# An antibody Fv against a winged helix-turn-helix domain

The target is a winged helix-turn-helix domain-containing protein from Solirubrobacterales, possibly represented here by just one domain. The site spans a helix, a pair of strands and their adjoining loops.

Target sequence: MTVPTDAESPYGRPARDRTVLQALVDEPGATLEQLAAATGIAARVLAPTLWRLEEERRVVHEAHRWFATEE

Starting Fv: VH: EVQLVQSGAEVKKPGESLKISCKGSGYTDDSGEVGWVRQMPGKGLEWMGVINEELDLSRYSPSFQGQVTISADKSISTAYLQWSSLKASDTAMYYCARAEVIKDDRGYYRIEDVWGKGTTVTVSS VL: QSVLTQPPSASGTPGQRVTISCSGSSSIISSNDVYWYQQLPGTAPKLFIYRTTLRLSGVPDRFSGSKSGTSASLAISGLRSEDEADYYCAARLSGRRFRVFGTGTKVTVL

Binder residues carry the prefix H: (heavy chain) or L: (light chain) and are numbered sequentially along each chain, without an antibody numbering scheme. Unprefixed residues belong to the target. All structures are modelled, and every verdict on binding is a computed prediction, not a measurement.

At the start, CDR-H2 lies against Ala47, Pro48 and Trp51, while CDR-L3 meets Glu54, Glu55 and Arg57. CDR-H1 reaches Ala63, and CDR-H3 rests on the strands. Each design is made from, and compared with, the best so far, called the incumbent.

## The strands and the face around Trp51

The first design changes H:tyrosine 108 to threonine, H:arginine 110 to tyrosine and L:arginine 96 to lysine, and is predicted to be tolerated, with no real gain. In CDR-H3, the smaller threonine keeps contact with Val60 but no longer reaches Phe67. H:Tyr110 gives up the arginine's salt bridge to Glu54, H:Val101 leaves Glu62, and L:96 still only grazes Glu55. These lost contacts appear dispensable in this setting, and the starting design remains the incumbent.

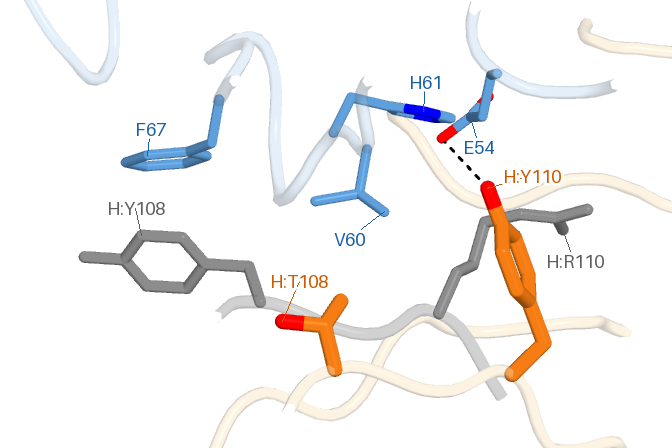
H:arginine 110 to tyrosine and H:tyrosine 108 to threonine near Glu54, Val60 and Phe67, with old side chains gray, new ones orange and target residues blue. Dashes in these pictures mark polar contacts in a single prediction; some don't hold up in repeat predictions, and the text doesn't count them.

Changing H:aspartate 29 to glutamate, H:glutamate 33 to tyrosine and L:arginine 92 to lysine is predicted to be damaging. In the incumbent, H:Asp29 rests on Ala63, H:Glu33 lies against Trp51 near the like-charged Glu54, and L:Arg92 hydrogen-bonds to the Glu55 backbone and to Arg57. The variant cannot be placed reliably, so any benefit from removing the charge at H:33 is hidden.

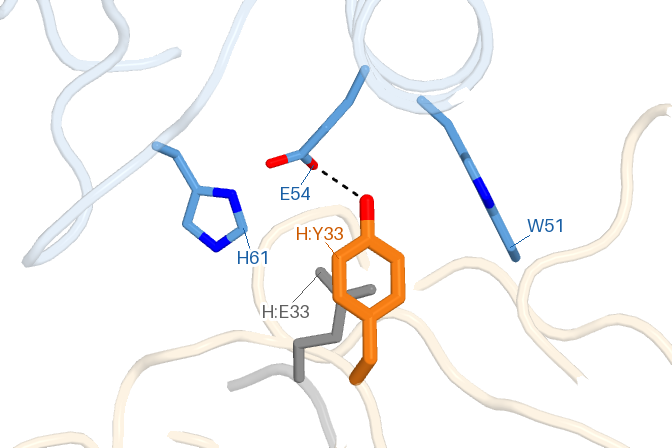
H:glutamate 33 to tyrosine, shown with Trp51, Glu54 and His61.

A single CDR-H3 replacement, H:valine 101 to arginine, is also predicted to be damaging. The valine lies against Glu62, which might seem to invite a positive charge, yet no dependable binding mode emerges. One inference is that a long, charged side chain fits poorly so close to the strand.

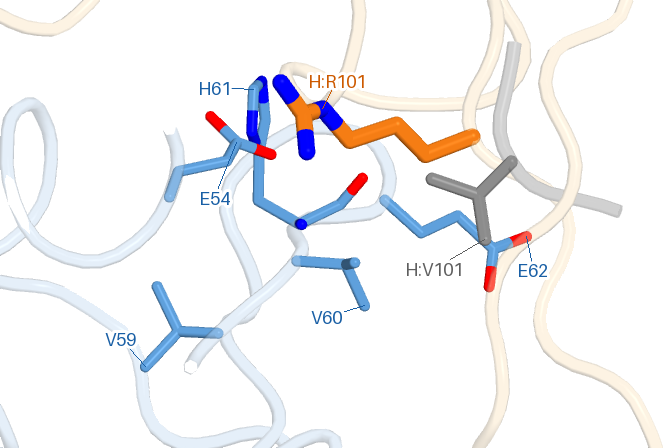
H:valine 101 to arginine, laid onto the earlier pose beside Val60, His61 and Glu62.

The next design combines H:aspartate 29 to phenylalanine, H:leucine 57 to phenylalanine and L:phenylalanine 98 to threonine, and is predicted to be damaging. H:Leu57 in CDR-H2 covers Ala47, Pro48 and Trp51, H:Asp29 meets Ala63, and L:Phe98 has no lasting target contact. A rigid ring may crowd the helix, but the variant's placement is too uncertain to single out a cause.

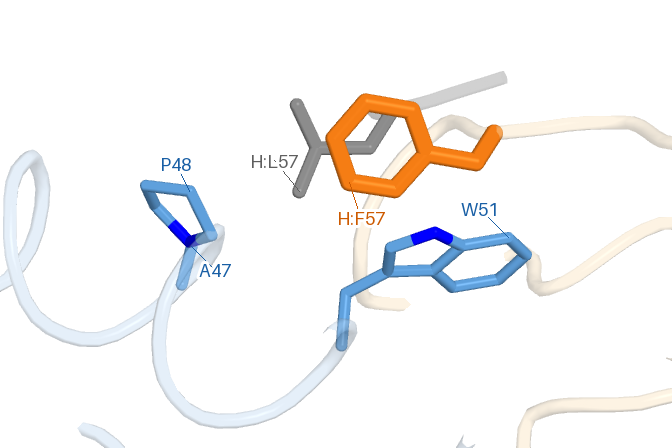
H:leucine 57 to phenylalanine beside Ala47, Pro48 and Trp51.

## The Ala63 loop and the acidic end of the helix

Damage is again predicted for H:aspartate 29 to asparagine, H:aspartate 30 to lysine, H:arginine 106 to threonine and L:leucine 93 to isoleucine. Of the original residues, only H:Asp29 makes a firm contact, with Ala63. CDR-H1 becomes considerably more positive, but with no trustworthy model of the complex, the contacts leave the result unexplained.

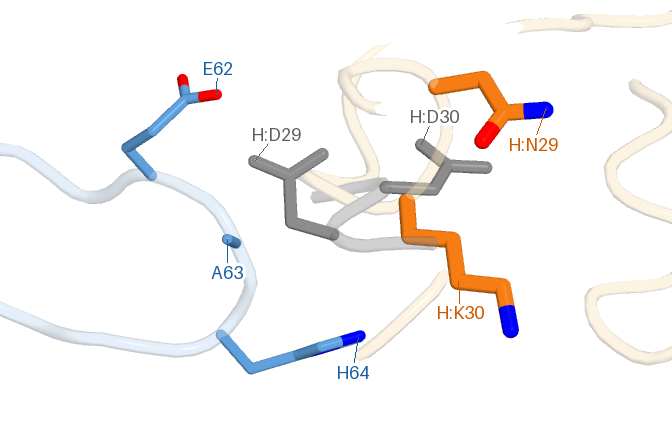
H:aspartate 30 to lysine and H:aspartate 29 to asparagine near Glu62, Ala63 and His64.

On its own, L:arginine 97 to histidine is predicted to be advantageous. This CDR-L3 arginine formed salt bridges with Glu54 and Glu55 and bonded to the Trp51 backbone. Histidine instead lies against Trp51 and Glu55 and hydrogen-bonds to both. The binder shifts, bringing H:Leu55 onto Leu50 and H:Glu54 onto His61, while H:Arg59 loses its salt bridge to Glu55 and the contacts of H:Ser31 with Ala63 and H:Val101 with Glu62 lapse. A compact polar ring seems to suit this spot better than a long cation, despite the nearby acids. This design becomes the incumbent.

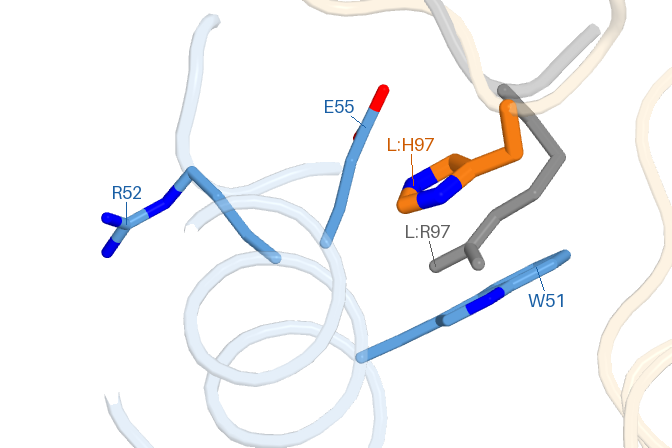
L:arginine 97 to histidine beside Trp51, Arg52 and Glu55, with the old binder laid onto the new pose.

## CDR-H2 and its neighbours

Together, H:asparagine 52 to aspartate, H:glutamate 54 to glutamine, L:aspartate 33 to glutamate and L:arginine 92 to tyrosine are predicted to be severely damaging. In the incumbent, H:Asn52 touches Trp51 and hydrogen-bonds to the target's Glu54, H:Glu54 bonds to His64, L:Asp33 pairs with Arg57, and L:Arg92 skims Glu55. Aspartate at H:52 would face another acid without the amide's hydrogen-bond donor. That is a plausible liability, although the variant yields no credible geometry to confirm it.

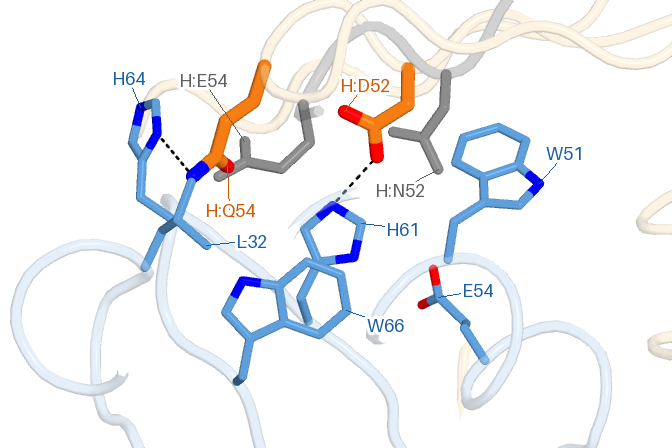
H:glutamate 54 to glutamine and H:asparagine 52 to aspartate among the target's Trp51, Glu54, His61 and His64.

Severe damage is likewise predicted for H:aspartate 30 to arginine, H:serine 58 to tryptophan, H:arginine 59 to alanine and L:histidine 97 to methionine. H:Asp30 and H:Ser58 are peripheral, but H:Arg59 and L:His97 both flank Trp51. Alanine would remove part of that cover, and methionine cannot reproduce the histidine's hydrogen bonds. Either might contribute, as the complex is no longer well defined.

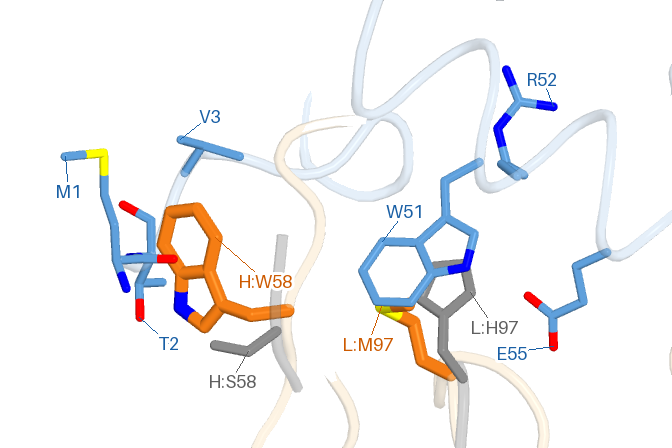
L:histidine 97 to methionine and H:serine 58 to tryptophan, laid onto the earlier pose near Trp51, Arg52 and Glu55.

A design with H:aspartate 29 to glutamate, H:leucine 57 to arginine, H:serine 58 to lysine and H:lysine 103 to proline is predicted to be strongly damaging. Only the leucine had substantial contacts, with Ala47, Pro48 and Trp51. Arginine would put a charge on this nonpolar patch, and proline could distort CDR-H3. The model settles on no clear arrangement, so both ideas remain conjecture.

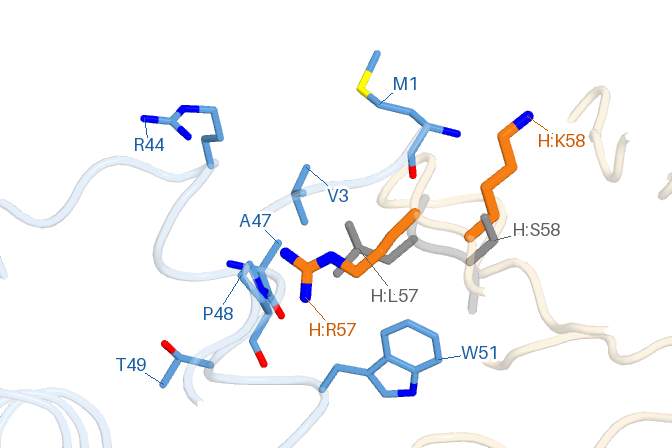
H:leucine 57 to arginine and H:serine 58 to lysine, laid onto the earlier pose near Ala47, Pro48 and Trp51.

Changing H:leucine 55 to phenylalanine, L:glycine 95 to asparagine and L:arginine 96 to serine is predicted to be advantageous. Phenylalanine meets the same Ala47, Leu50, Trp51 and Trp66 as leucine did, and may fill this hydrophobic hollow more completely. L:Ser96 gains a main-chain hydrogen bond with Glu55, while L:Asn95 brushes Glu55 and Glu56. As the binder resettles, H:Asp29 and H:Ser31 bond to the backbone of Ala63 and His64, respectively, and H:Leu57 leaves Ala47. The credit cannot be divided, and all three replacements pass into the new incumbent.

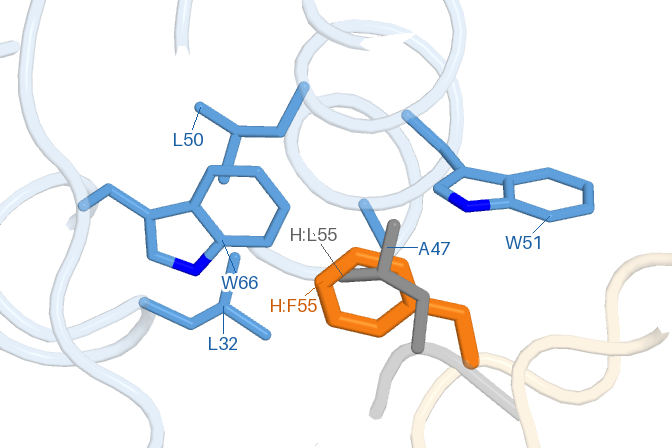
H:leucine 55 to phenylalanine among Leu32, Ala47, Leu50, Trp51 and Trp66.

## Between Glu54 and His61

The combination of H:aspartate 30 to threonine, H:glutamate 33 to lysine and H:valine 101 to leucine is predicted to be severely damaging. In the incumbent, H:Asp30 hydrogen-bonds to His64, H:Glu33 bonds to Trp51 while lying near Glu54, and H:Val101 just reaches His61. Lysine ought to complement Glu54, but the variant has no reliable placement in which to judge the replacements separately.

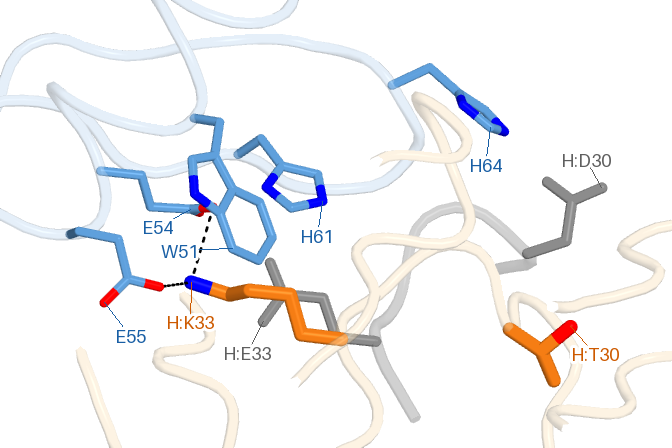
H:glutamate 33 to lysine and H:aspartate 30 to threonine near Trp51, Glu54 and His64.

When H:glutamate 33 to lysine comes instead with H:threonine 28 to aspartate, H:serine 58 to threonine and H:arginine 110 to glutamine, the design is predicted to be advantageous. H:Lys33 lies along Trp51 and His61 and turns a like-charge encounter with Glu54 into a salt bridge. H:Gln110 relinquishes the arginine's bridge to that same acid and rests on Val60, so Glu54 effectively changes partners. H:28 stays clear of the target and H:58 remains marginal. H:Asn52 gains a bond to His61 and H:Val101 settles onto Val60 and His61, although H:Asp29 and H:Ser31 lose hydrogen bonds. All four replacements are carried forward, and the previous result evidently cannot be blamed on lysine alone.

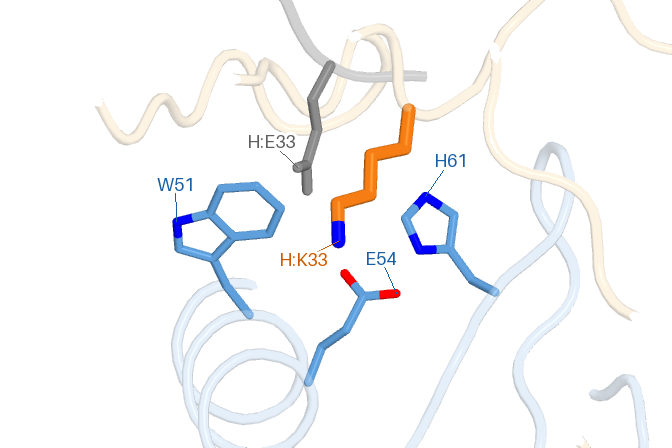
H:glutamate 33 to lysine beside Trp51, Glu54 and His61.

## CDR-H3 along the strands and the C-terminus

An advantageous result is predicted for H:glycine 107 to tyrosine, H:tyrosine 109 to serine and L:isoleucine 28 to aspartate. Where glycine merely skirted Thr69, tyrosine lies against Glu70 and hydrogen-bonds to it. H:109 still only grazes Val60, and L:28 stays off the target. Nearby, H:Lys103 gains a salt bridge with Glu71, and H:Arg106 and H:Tyr108 form main-chain bonds with Glu71 and Thr69, respectively. This extension along the target's tail probably explains the gain, though no replacement is isolated. The design takes over as incumbent.

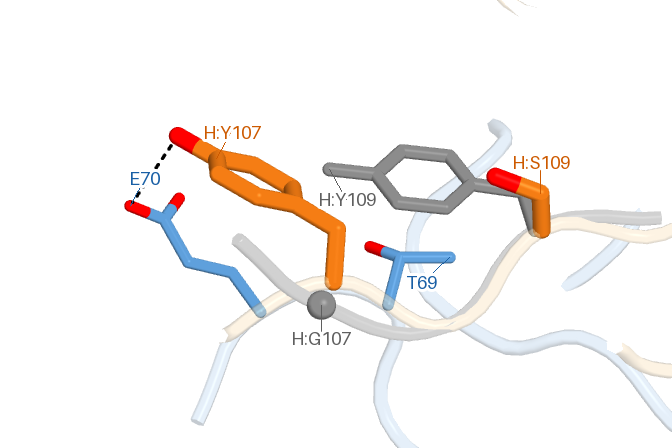
H:glycine 107 to tyrosine and H:tyrosine 109 to serine near Thr69 and Glu70.

Introducing H:aspartate 30 to threonine, H:valine 101 to leucine and L:serine 31 to arginine is predicted to be strongly damaging. H:Thr30 gains a hydrogen bond to His64, and L:31 remains at the fringe of Arg57. Leucine keeps Val60, Glu62 and Phe67 but loses the valine's contact with His61 and its main-chain bond to Glu62, while H:Asn52 also lets go of His61. A larger side chain may push CDR-H3 off the strand, consistent with the arginine result at H:101. However, both leucine designs also carry H:Thr30, so the attribution is uncertain.

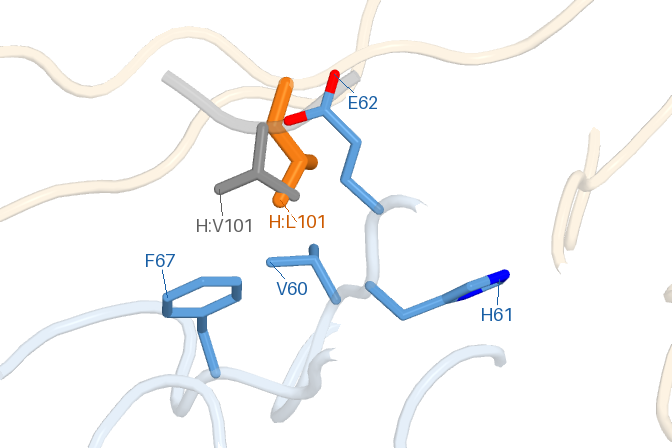
H:valine 101 to leucine against Val60, His61, Glu62 and Phe67.

Changing H:leucine 57 to arginine, H:glutamate 100 to leucine, H:tyrosine 107 to phenylalanine and H:tyrosine 108 to phenylalanine is predicted to be severely damaging. In the incumbent, the tyrosines hydrogen-bond to Glu70 and Glu71, H:Leu57 covers Trp51, and H:Glu100 sits near the like-charged Glu62. Losing the hydroxyls and charging H:57 may outweigh any relief of that repulsion, but no convincing complex is obtained.

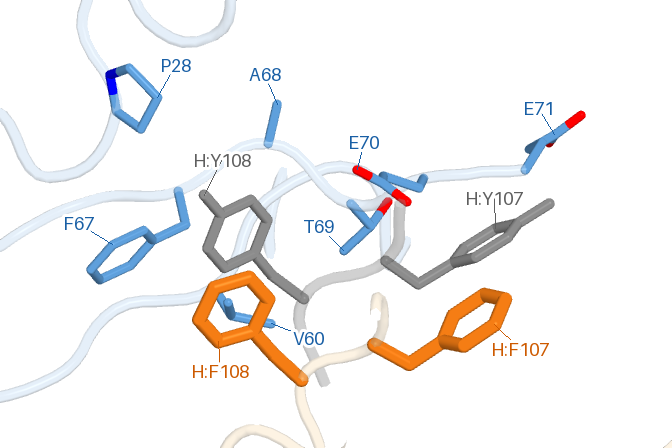
H:tyrosine 108 to phenylalanine and H:tyrosine 107 to phenylalanine near Phe67, Thr69, Glu70 and Glu71.

## What the target asks of a binder

The best design overall is the incumbent that introduced H:Tyr107, H:Ser109 and L:Asp28. It is predicted to be far better than the start, with moderate confidence in the modelled interface.

Final Fv: VH: EVQLVQSGAEVKKPGESLKISCKGSGYDDDSGKVGWVRQMPGKGLEWMGVINEEFDLTRYSPSFQGQVTISADKSISTAYLQWSSLKASDTAMYYCARAEVIKDDRYYSQIEDVWGKGTTVTVSS VL: QSVLTQPPSASGTPGQRVTISCSGSSSDISSNDVYWYQQLPGTAPKLFIYRTTLRLSGVPDRFSGSKSGTSASLAISGLRSEDEADYYCAARLSNSHFRVFGTGTKVTVL

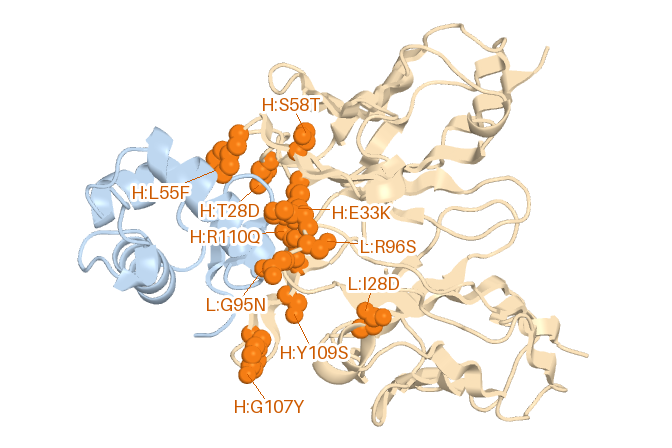
The final complex, with the target pale blue, the binder pale orange and side chains that differ from the start as orange spheres.

The predictions favor enclosing Trp51 with H:Lys33, H:Val50, H:Asn52, H:Leu57, H:Arg59 and a compact polar ring at L:97, where histidine is the only gain traced to a single replacement. They also favor an aromatic side chain at H:55 against Leu32, Ala47, Leu50 and Trp66. Glu54 is well served by lysine at H:33 alongside neutral glutamine at H:110, while the CDR-L3 backbone engages Glu55 and H:Glu54 bonds to His64. In CDR-H3, the preferred pattern is a small branched residue at H:101 against the strand, with H:Lys103 and tyrosines at H:107 and H:108 meeting the acidic tail.

Arginine at H:101 is disfavored, and a nearby acid is not sufficient reason to install a cation. On the weaker evidence of combined replacements, the predictions also argue against leucine at H:101, arginine or phenylalanine at H:57, an acid at H:52, changes to H:Asp29 or H:Asp30, and removal of the hydrogen-bonding groups at L:97, H:107 and H:108.